Designing a nanobody against a DUF1883 domain protein

The starting design was a 120-residue nanobody with no well-defined place on its target, a DUF1883 domain-containing protein from Enterobacterales. Both the structures and the verdicts on whether binding rose, fell or held came from computation, not measurement.

Target: MTYTHQKIHLNTGDTVVIQSTHQCCAFLLCDADHASFLSGCEFAHSGFSGPIRSTPIQLRAPCTGMWNILLMFDNDQNDIKYSLSVV

Starting nanobody: QVQLQESGGGLVQPGGSLRLSCTASESILSMLIVGWYRQISGKERELVARIFIAPDTLDYSDSVKGRFTITRDNTKNTVYLQMNSLKRGDTAVYYCNAHRLRDGELNDIWGQGTQVTVSS

Here is the predicted structure of the unmutated complex.
Amino acid sequence: MTYTHQKIHLNTGDTVVIQSTHQCCAFLLCDADHASFLSGCEFAHSGFSGPIRSTPIQLRAPCTGMWNILLMFDNDQNDIKYSLSVV
Amino acid sequence: QVQLQESGGGLVQPGGSLRLSCTASESILSMLIVGWYRQISGKERELVARIFIAPDTLDYSDSVKGRFTITRDNTKNTVYLQMNSLKRGDTAVYYCNAHRLRDGELNDIWGQGTQVTVSS
């Protein structure tokens, strides 16, 4: 399993749309929850989607601020491609 | 190193039930995902059921939905697979699997496997 991390500014109600070549799951995390994830501790999330066998994945920002988007992929293949957009 | 120990496999008649246990050498609350895979003879290892620990979300393969139930006991660091209405096609070696993040690295951990045989 592999994961990616991206930090992005979102406004309340913004929807992050994720397209991926592989089945994945996605987390929307505040900074504290992201720090807990990195430490291997129990962590919470403000949004979760997956594991989804088909895309797109959608996550909605509950409030304005900087958000951590974490994508996790079941596959260990090097050719994973994904896109992230805000609507 | 985290170690996973499976138990509960065995021989059962069609329509019967078994409960598999997987005990981790460390807290399962530190895992991202804990679950069960199986290898049917001559086939690739396939997902059976898993728990995403943080969101407490369950994922079942279509072939076991409604018959198998995955649960956990955090105080015993154990994940269970209750297998009901077993069919001959469920005969396989069942493996416990965990994904753990440690020091920024994602580790993939496997148990040794336990044989489940469904036969009359």

Residues are numbered sequentially along each chain, not by an antibody scheme. Every swap was made in the nanobody, and each candidate was compared with the working design, the best one up to that point.

(1) R50P replaced Arg50 in CDR2, which had no assignable partner on the target. Introducing it left predicted affinity about the same. The nanobody remained unplaced even after this drastic change of side chain, and the starting design stayed.

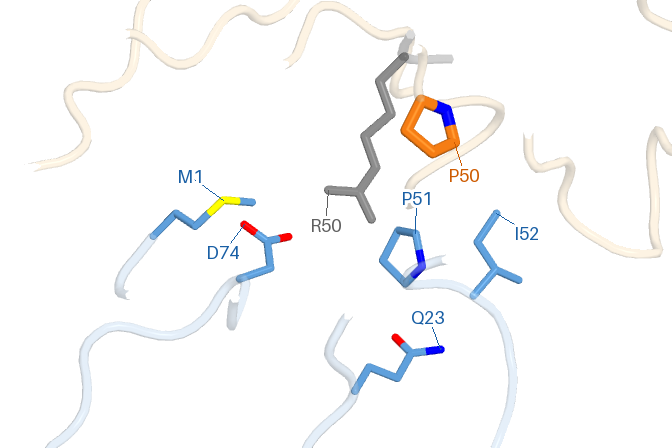
R50P near target Met1, Gln23, Pro51 and Asp74, with the old side chain gray, the new one orange and target residues blue. Throughout, dashed lines are the polar contacts of just the one model drawn; the text goes by what most predictions agree on, which may be fewer bonds.

(2) T57I changed Thr57, another CDR2 residue without known contacts. What it did to modelled binding was leave it much as it was. A larger, greasier side chain did not settle the pose, and the swap was set aside.

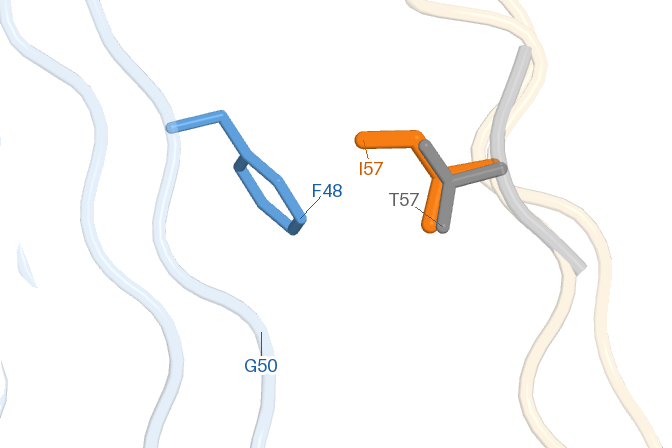
T57I with target Phe48 and Gly50.

(3) F52K+L106H altered Phe52 in CDR2 and Leu106 in CDR3, neither yet located against the target. The pair seemed to diminish predicted affinity and was dropped. Two hydrophobic side chains had become polar, but the pose stayed uncertain and neither swap could be singled out.

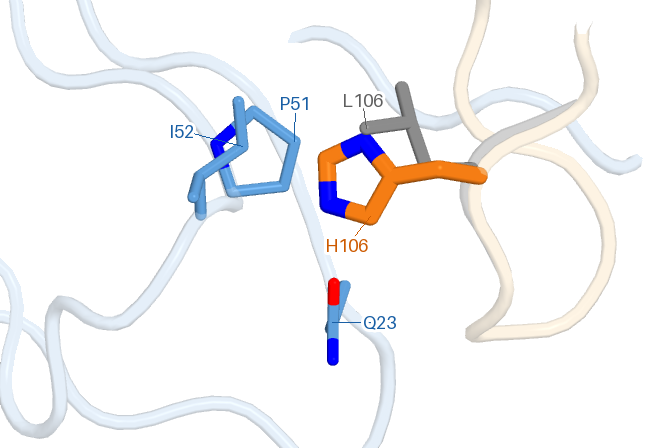
L106H near target Gln23, Pro51 and Ile52, with the old binder laid onto the new pose.

(4) D59S took the negative charge from Asp59 in CDR2, whose partners were unknown. With it, the nanobody was expected to bind less avidly, so Asp59 stayed. There were no dependable contacts to explain why.

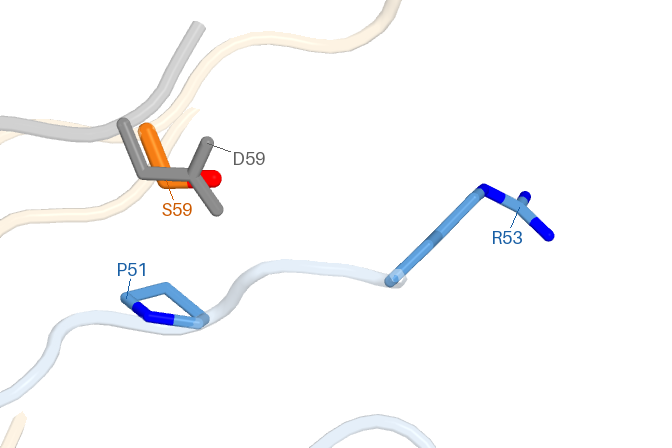
D59S with target Pro51 and Arg53.

(5) L29N put an amide in place of Leu29, a CDR1 residue with no established contact. Introducing it roughly preserved computed affinity. The complex was still undefined, and the swap was not kept.

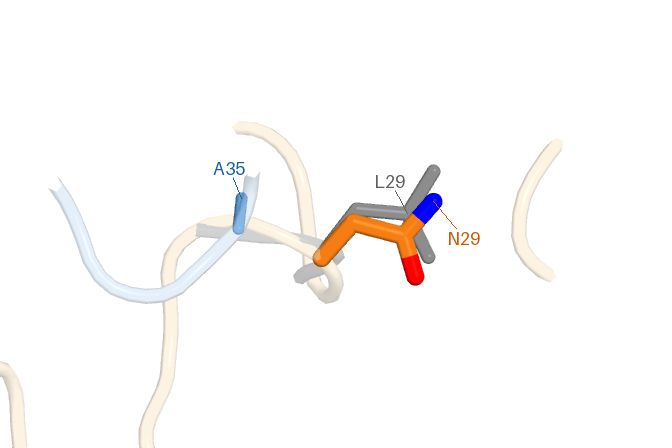
L29N near target Ala35, with the old binder laid onto the new pose.

(6) I33K placed a positive charge at Ile33 in CDR1, likewise without a known partner. Its predicted effect was to weaken binding, and it was discarded. Lysine is costly to bury, though the uncertain pose could not show whether that mattered here.

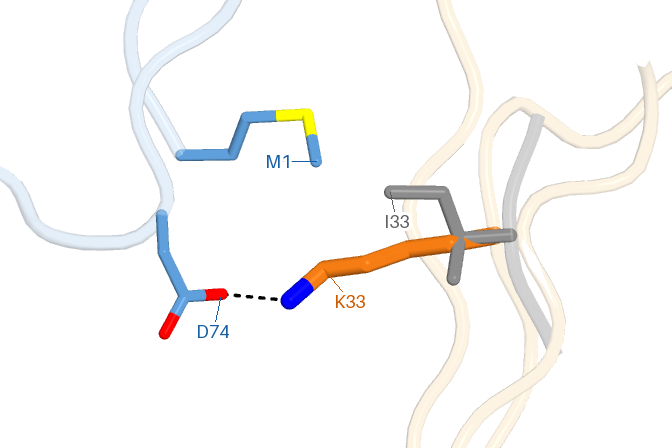
I33K with target Met1 and Asp74.

(7) R50K returned to the still unplaced Arg50, this time keeping its charge. It seemed to lower modelled affinity, so arginine remained. No reliable pose emerged to explain why lysine fared worse when proline had been tolerated.

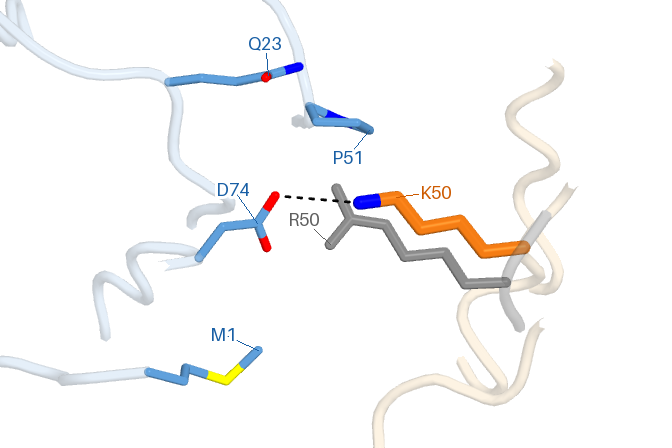
R50K with target Met1, Gln23, Pro51 and Asp74.

(8) V34M+L101F enlarged Val34 in CDR1 and Leu101 in CDR3, neither of which had a defined contact. With both, the nanobody was predicted to bind far more avidly, and this became the working design. It now had a credible pose, in which Phe101 lay against target Tyr3 and the helical residues Phe37 and Leu38. An aromatic ring plausibly suited that hydrophobic patch. Met34 made no consistent contact with the target, but it could have shaped the loops from within, so the credit belonged to the pair.

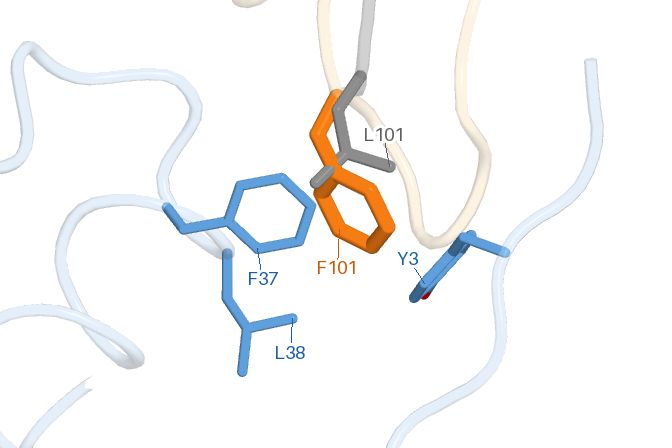
L101F with target Tyr3, Phe37 and Leu38.

(9) L29F+S30N changed two CDR1 neighbors: Leu29 had rested against target Glu42, and Ser30 against Cys41. Introducing them sharply lowered predicted affinity, and they were rejected. The defined pose was lost. Both replacements were bulkier and may have crowded this target loop, though either could have been responsible.

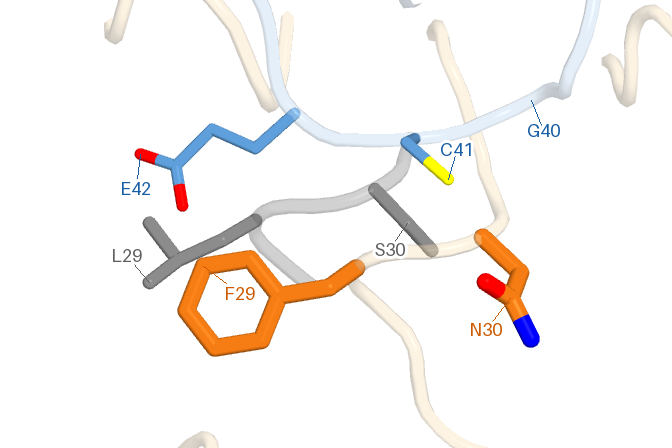
L29F+S30N with target Gly40, Cys41 and Glu42.

(10) P55G removed the ring of Pro55 in CDR2, which had nestled among target Phe27, His45 and Phe48. What this did to computed binding was weaken it greatly, so proline stayed. Glycine only grazed His45 and Phe48. The nanobody's Leu32 traded target Phe27 for Phe37, and its Ala54 gained a backbone hydrogen bond to His45. That bond apparently could not replace a rigid ring fitted against aromatic side chains.

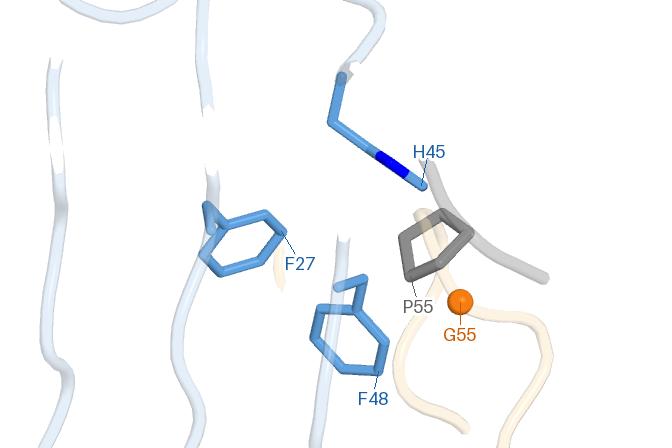
P55G with target Phe27, His45 and Phe48.

(11) G104F added a large ring at Gly104 in CDR3, which had made no lasting contact with the target. It seemed to leave predicted affinity intact and was not adopted. The phenylalanine merely brushed target Tyr3, probably burying too little surface to matter.

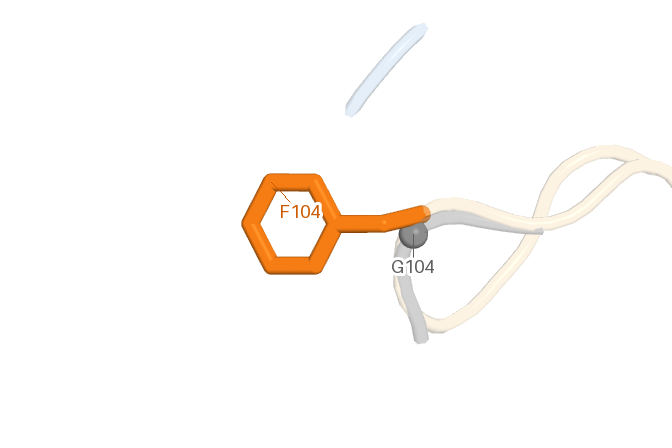
G104F, with no target residue close enough to be drawn.

(12) P55D put a carboxylate where Pro55 met target Phe27, His45 and Phe48. With it, the nanobody was expected to bind far less avidly, and it was dropped. Aspartate retained only Phe48. The nanobody's Ala54 left target Phe43 for Phe27 and Phe48, Leu32 picked up Phe37, Thr57 lost Phe48, and Asp59 lost Pro51. Taken with the glycine result, this suggested that proline both filled the aromatic site and held CDR2 in register.

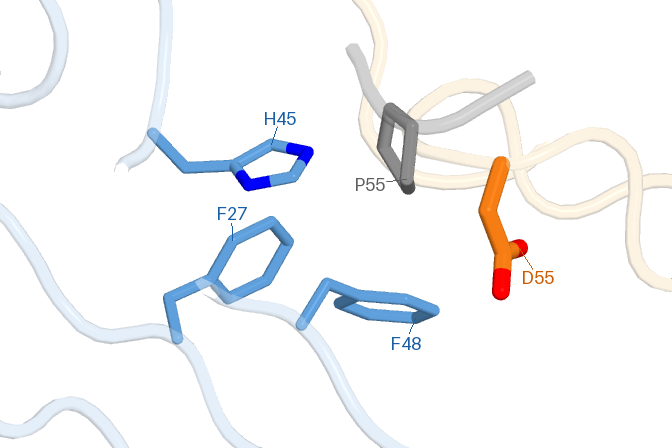
P55D with target Phe27, His45 and Phe48.

(13) T57V exchanged a hydroxyl for a methyl at Thr57, which lay against target Phe48. Introducing it raised predicted affinity, and it joined the working design. Valine touched the same ring, presumably offering a better nonpolar match at almost the same size. Isoleucine had made little difference here, but it was tried before there was a settled pose, so the two results did not establish a size limit.

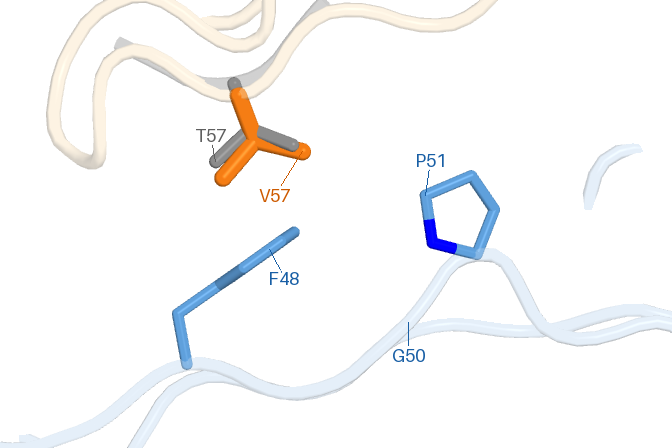
T57V with target Phe48, Gly50 and Pro51.

(14) L29H+L32M replaced two CDR1 leucines, Leu29 beside target Glu42 and Leu32 among Phe27, Phe43 and Met72. The modelled effect was a severe weakening of binding, and both leucines stayed. The nanobody again lost its defined placement. Flexible methionine may have fitted the hydrophobic cluster poorly, or a ring at position 29 may have been unwelcome, as was possible with phenylalanine. Neither swap was tested alone.

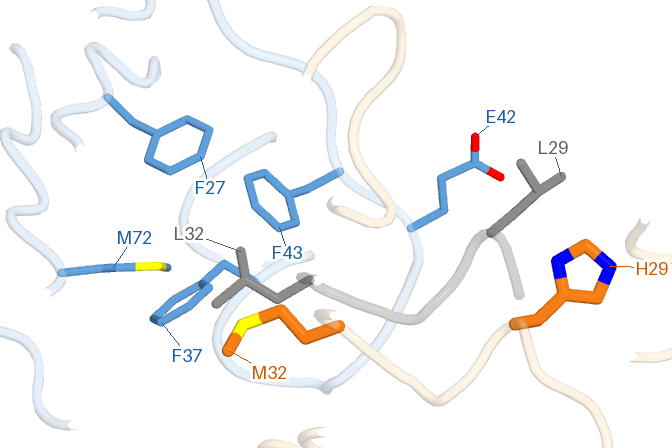
L29H+L32M with target Phe27, Phe37, Glu42, Phe43 and Met72.

(15) H99M changed His99 in CDR3, which leaned on target Met1. It seemed to enhance computed affinity and was carried forward. Met99 kept the same partner, so the gain probably came from a pliable, nonpolar side chain fitting the target's methionine better than a polar imidazole had.

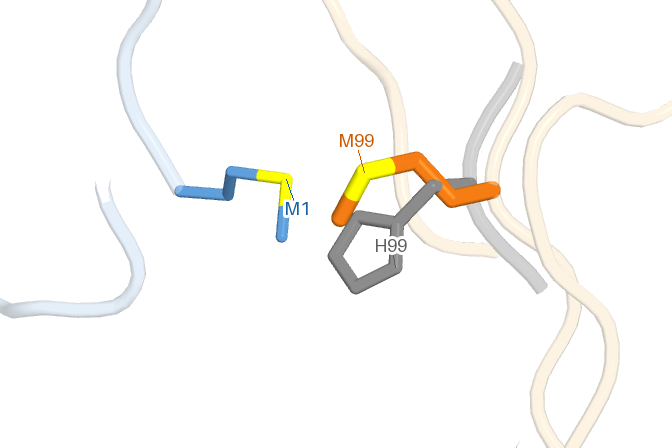
H99M with target Met1.

(16) L106Y enlarged Leu106 in CDR3, which sat against target Met1 and Tyr3. With it, the nanobody was predicted to bind much less avidly, and it was not kept. Tyrosine held both partners and also reached target Thr2, while the nanobody's Leu32 gained Phe37. The added contacts did not explain the loss, although the distant change at Leu32 hinted that the larger ring had nudged the whole nanobody.

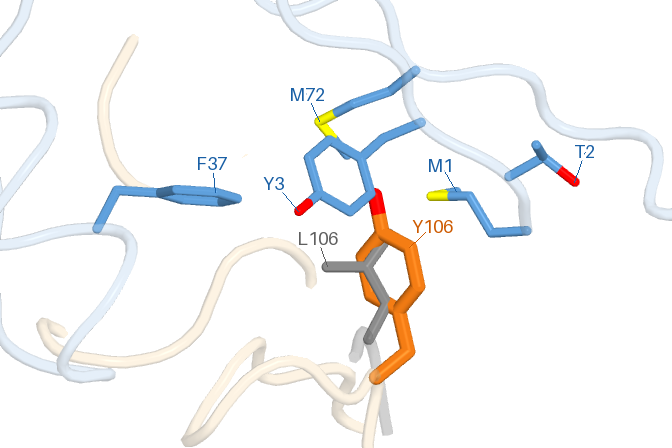
L106Y with target Met1, Thr2, Tyr3, Phe37 and Met72.

The best design overall was candidate 15, carrying V34M+T57V+H99M+L101F. It had a confidently modelled interface and was predicted to bind far better than the start.

Final nanobody: QVQLQESGGGLVQPGGSLRLSCTASESILSMLIMGWYRQISGKERELVARIFIAPDVLDYSDSVKGRFTITRDNTKNTVYLQMNSLKRGDTAVYYCNAMRFRDGELNDIWGQGTQVTVSS

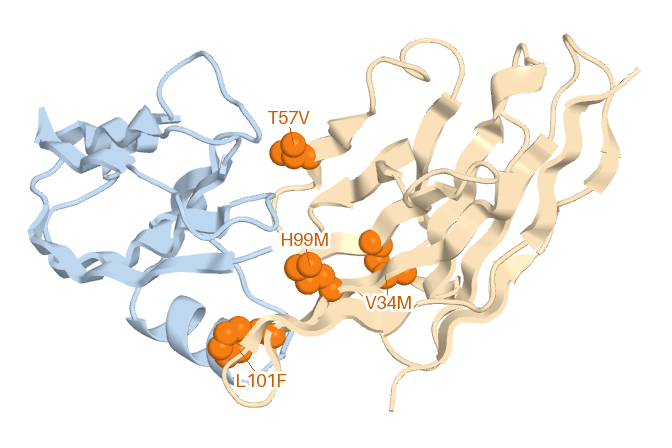
The whole final complex, with the target pale blue, the binder pale orange and side chains that differ from the start as orange spheres.

For this target, the predictions favored a largely hydrophobic surface spread over all three binder loops. In CDR3, that meant aromatic Phe101 against target Tyr3, Phe37 and Leu38, introduced together with Met34 in CDR1. It also meant nonpolar Met99 against target Met1, and aliphatic Leu106 against Met1 and Tyr3. In CDR2, rigid Pro55 suited target Phe27, His45 and Phe48, and nonpolar Val57 suited Phe48. Alongside them, Phe52 covered target Cys25, Phe48 and Pro51, Ala54 met Phe43, and Asp59 met Pro51. In CDR1, Leu32 lay among target Phe27, Phe43 and Met72, with Ile33 at Met1 and Leu29 and Ser30 along Glu42 and Cys41. Two binder arginines added polar anchors: Arg50 formed a salt bridge with target Asp74, and Arg100 a hydrogen bond to the backbone of Gly40.

The predictions argued against glycine or aspartate at binder position 55, tyrosine at 106, and the paired CDR1 changes that put a ring at 29. Less firmly, since no pose was then established, they disfavored lysine at 33 or 50, serine at 59, and polar residues at 52 and 106 together. Once the nanobody was seated, they rewarded a better nonpolar match at existing contacts over added bulk.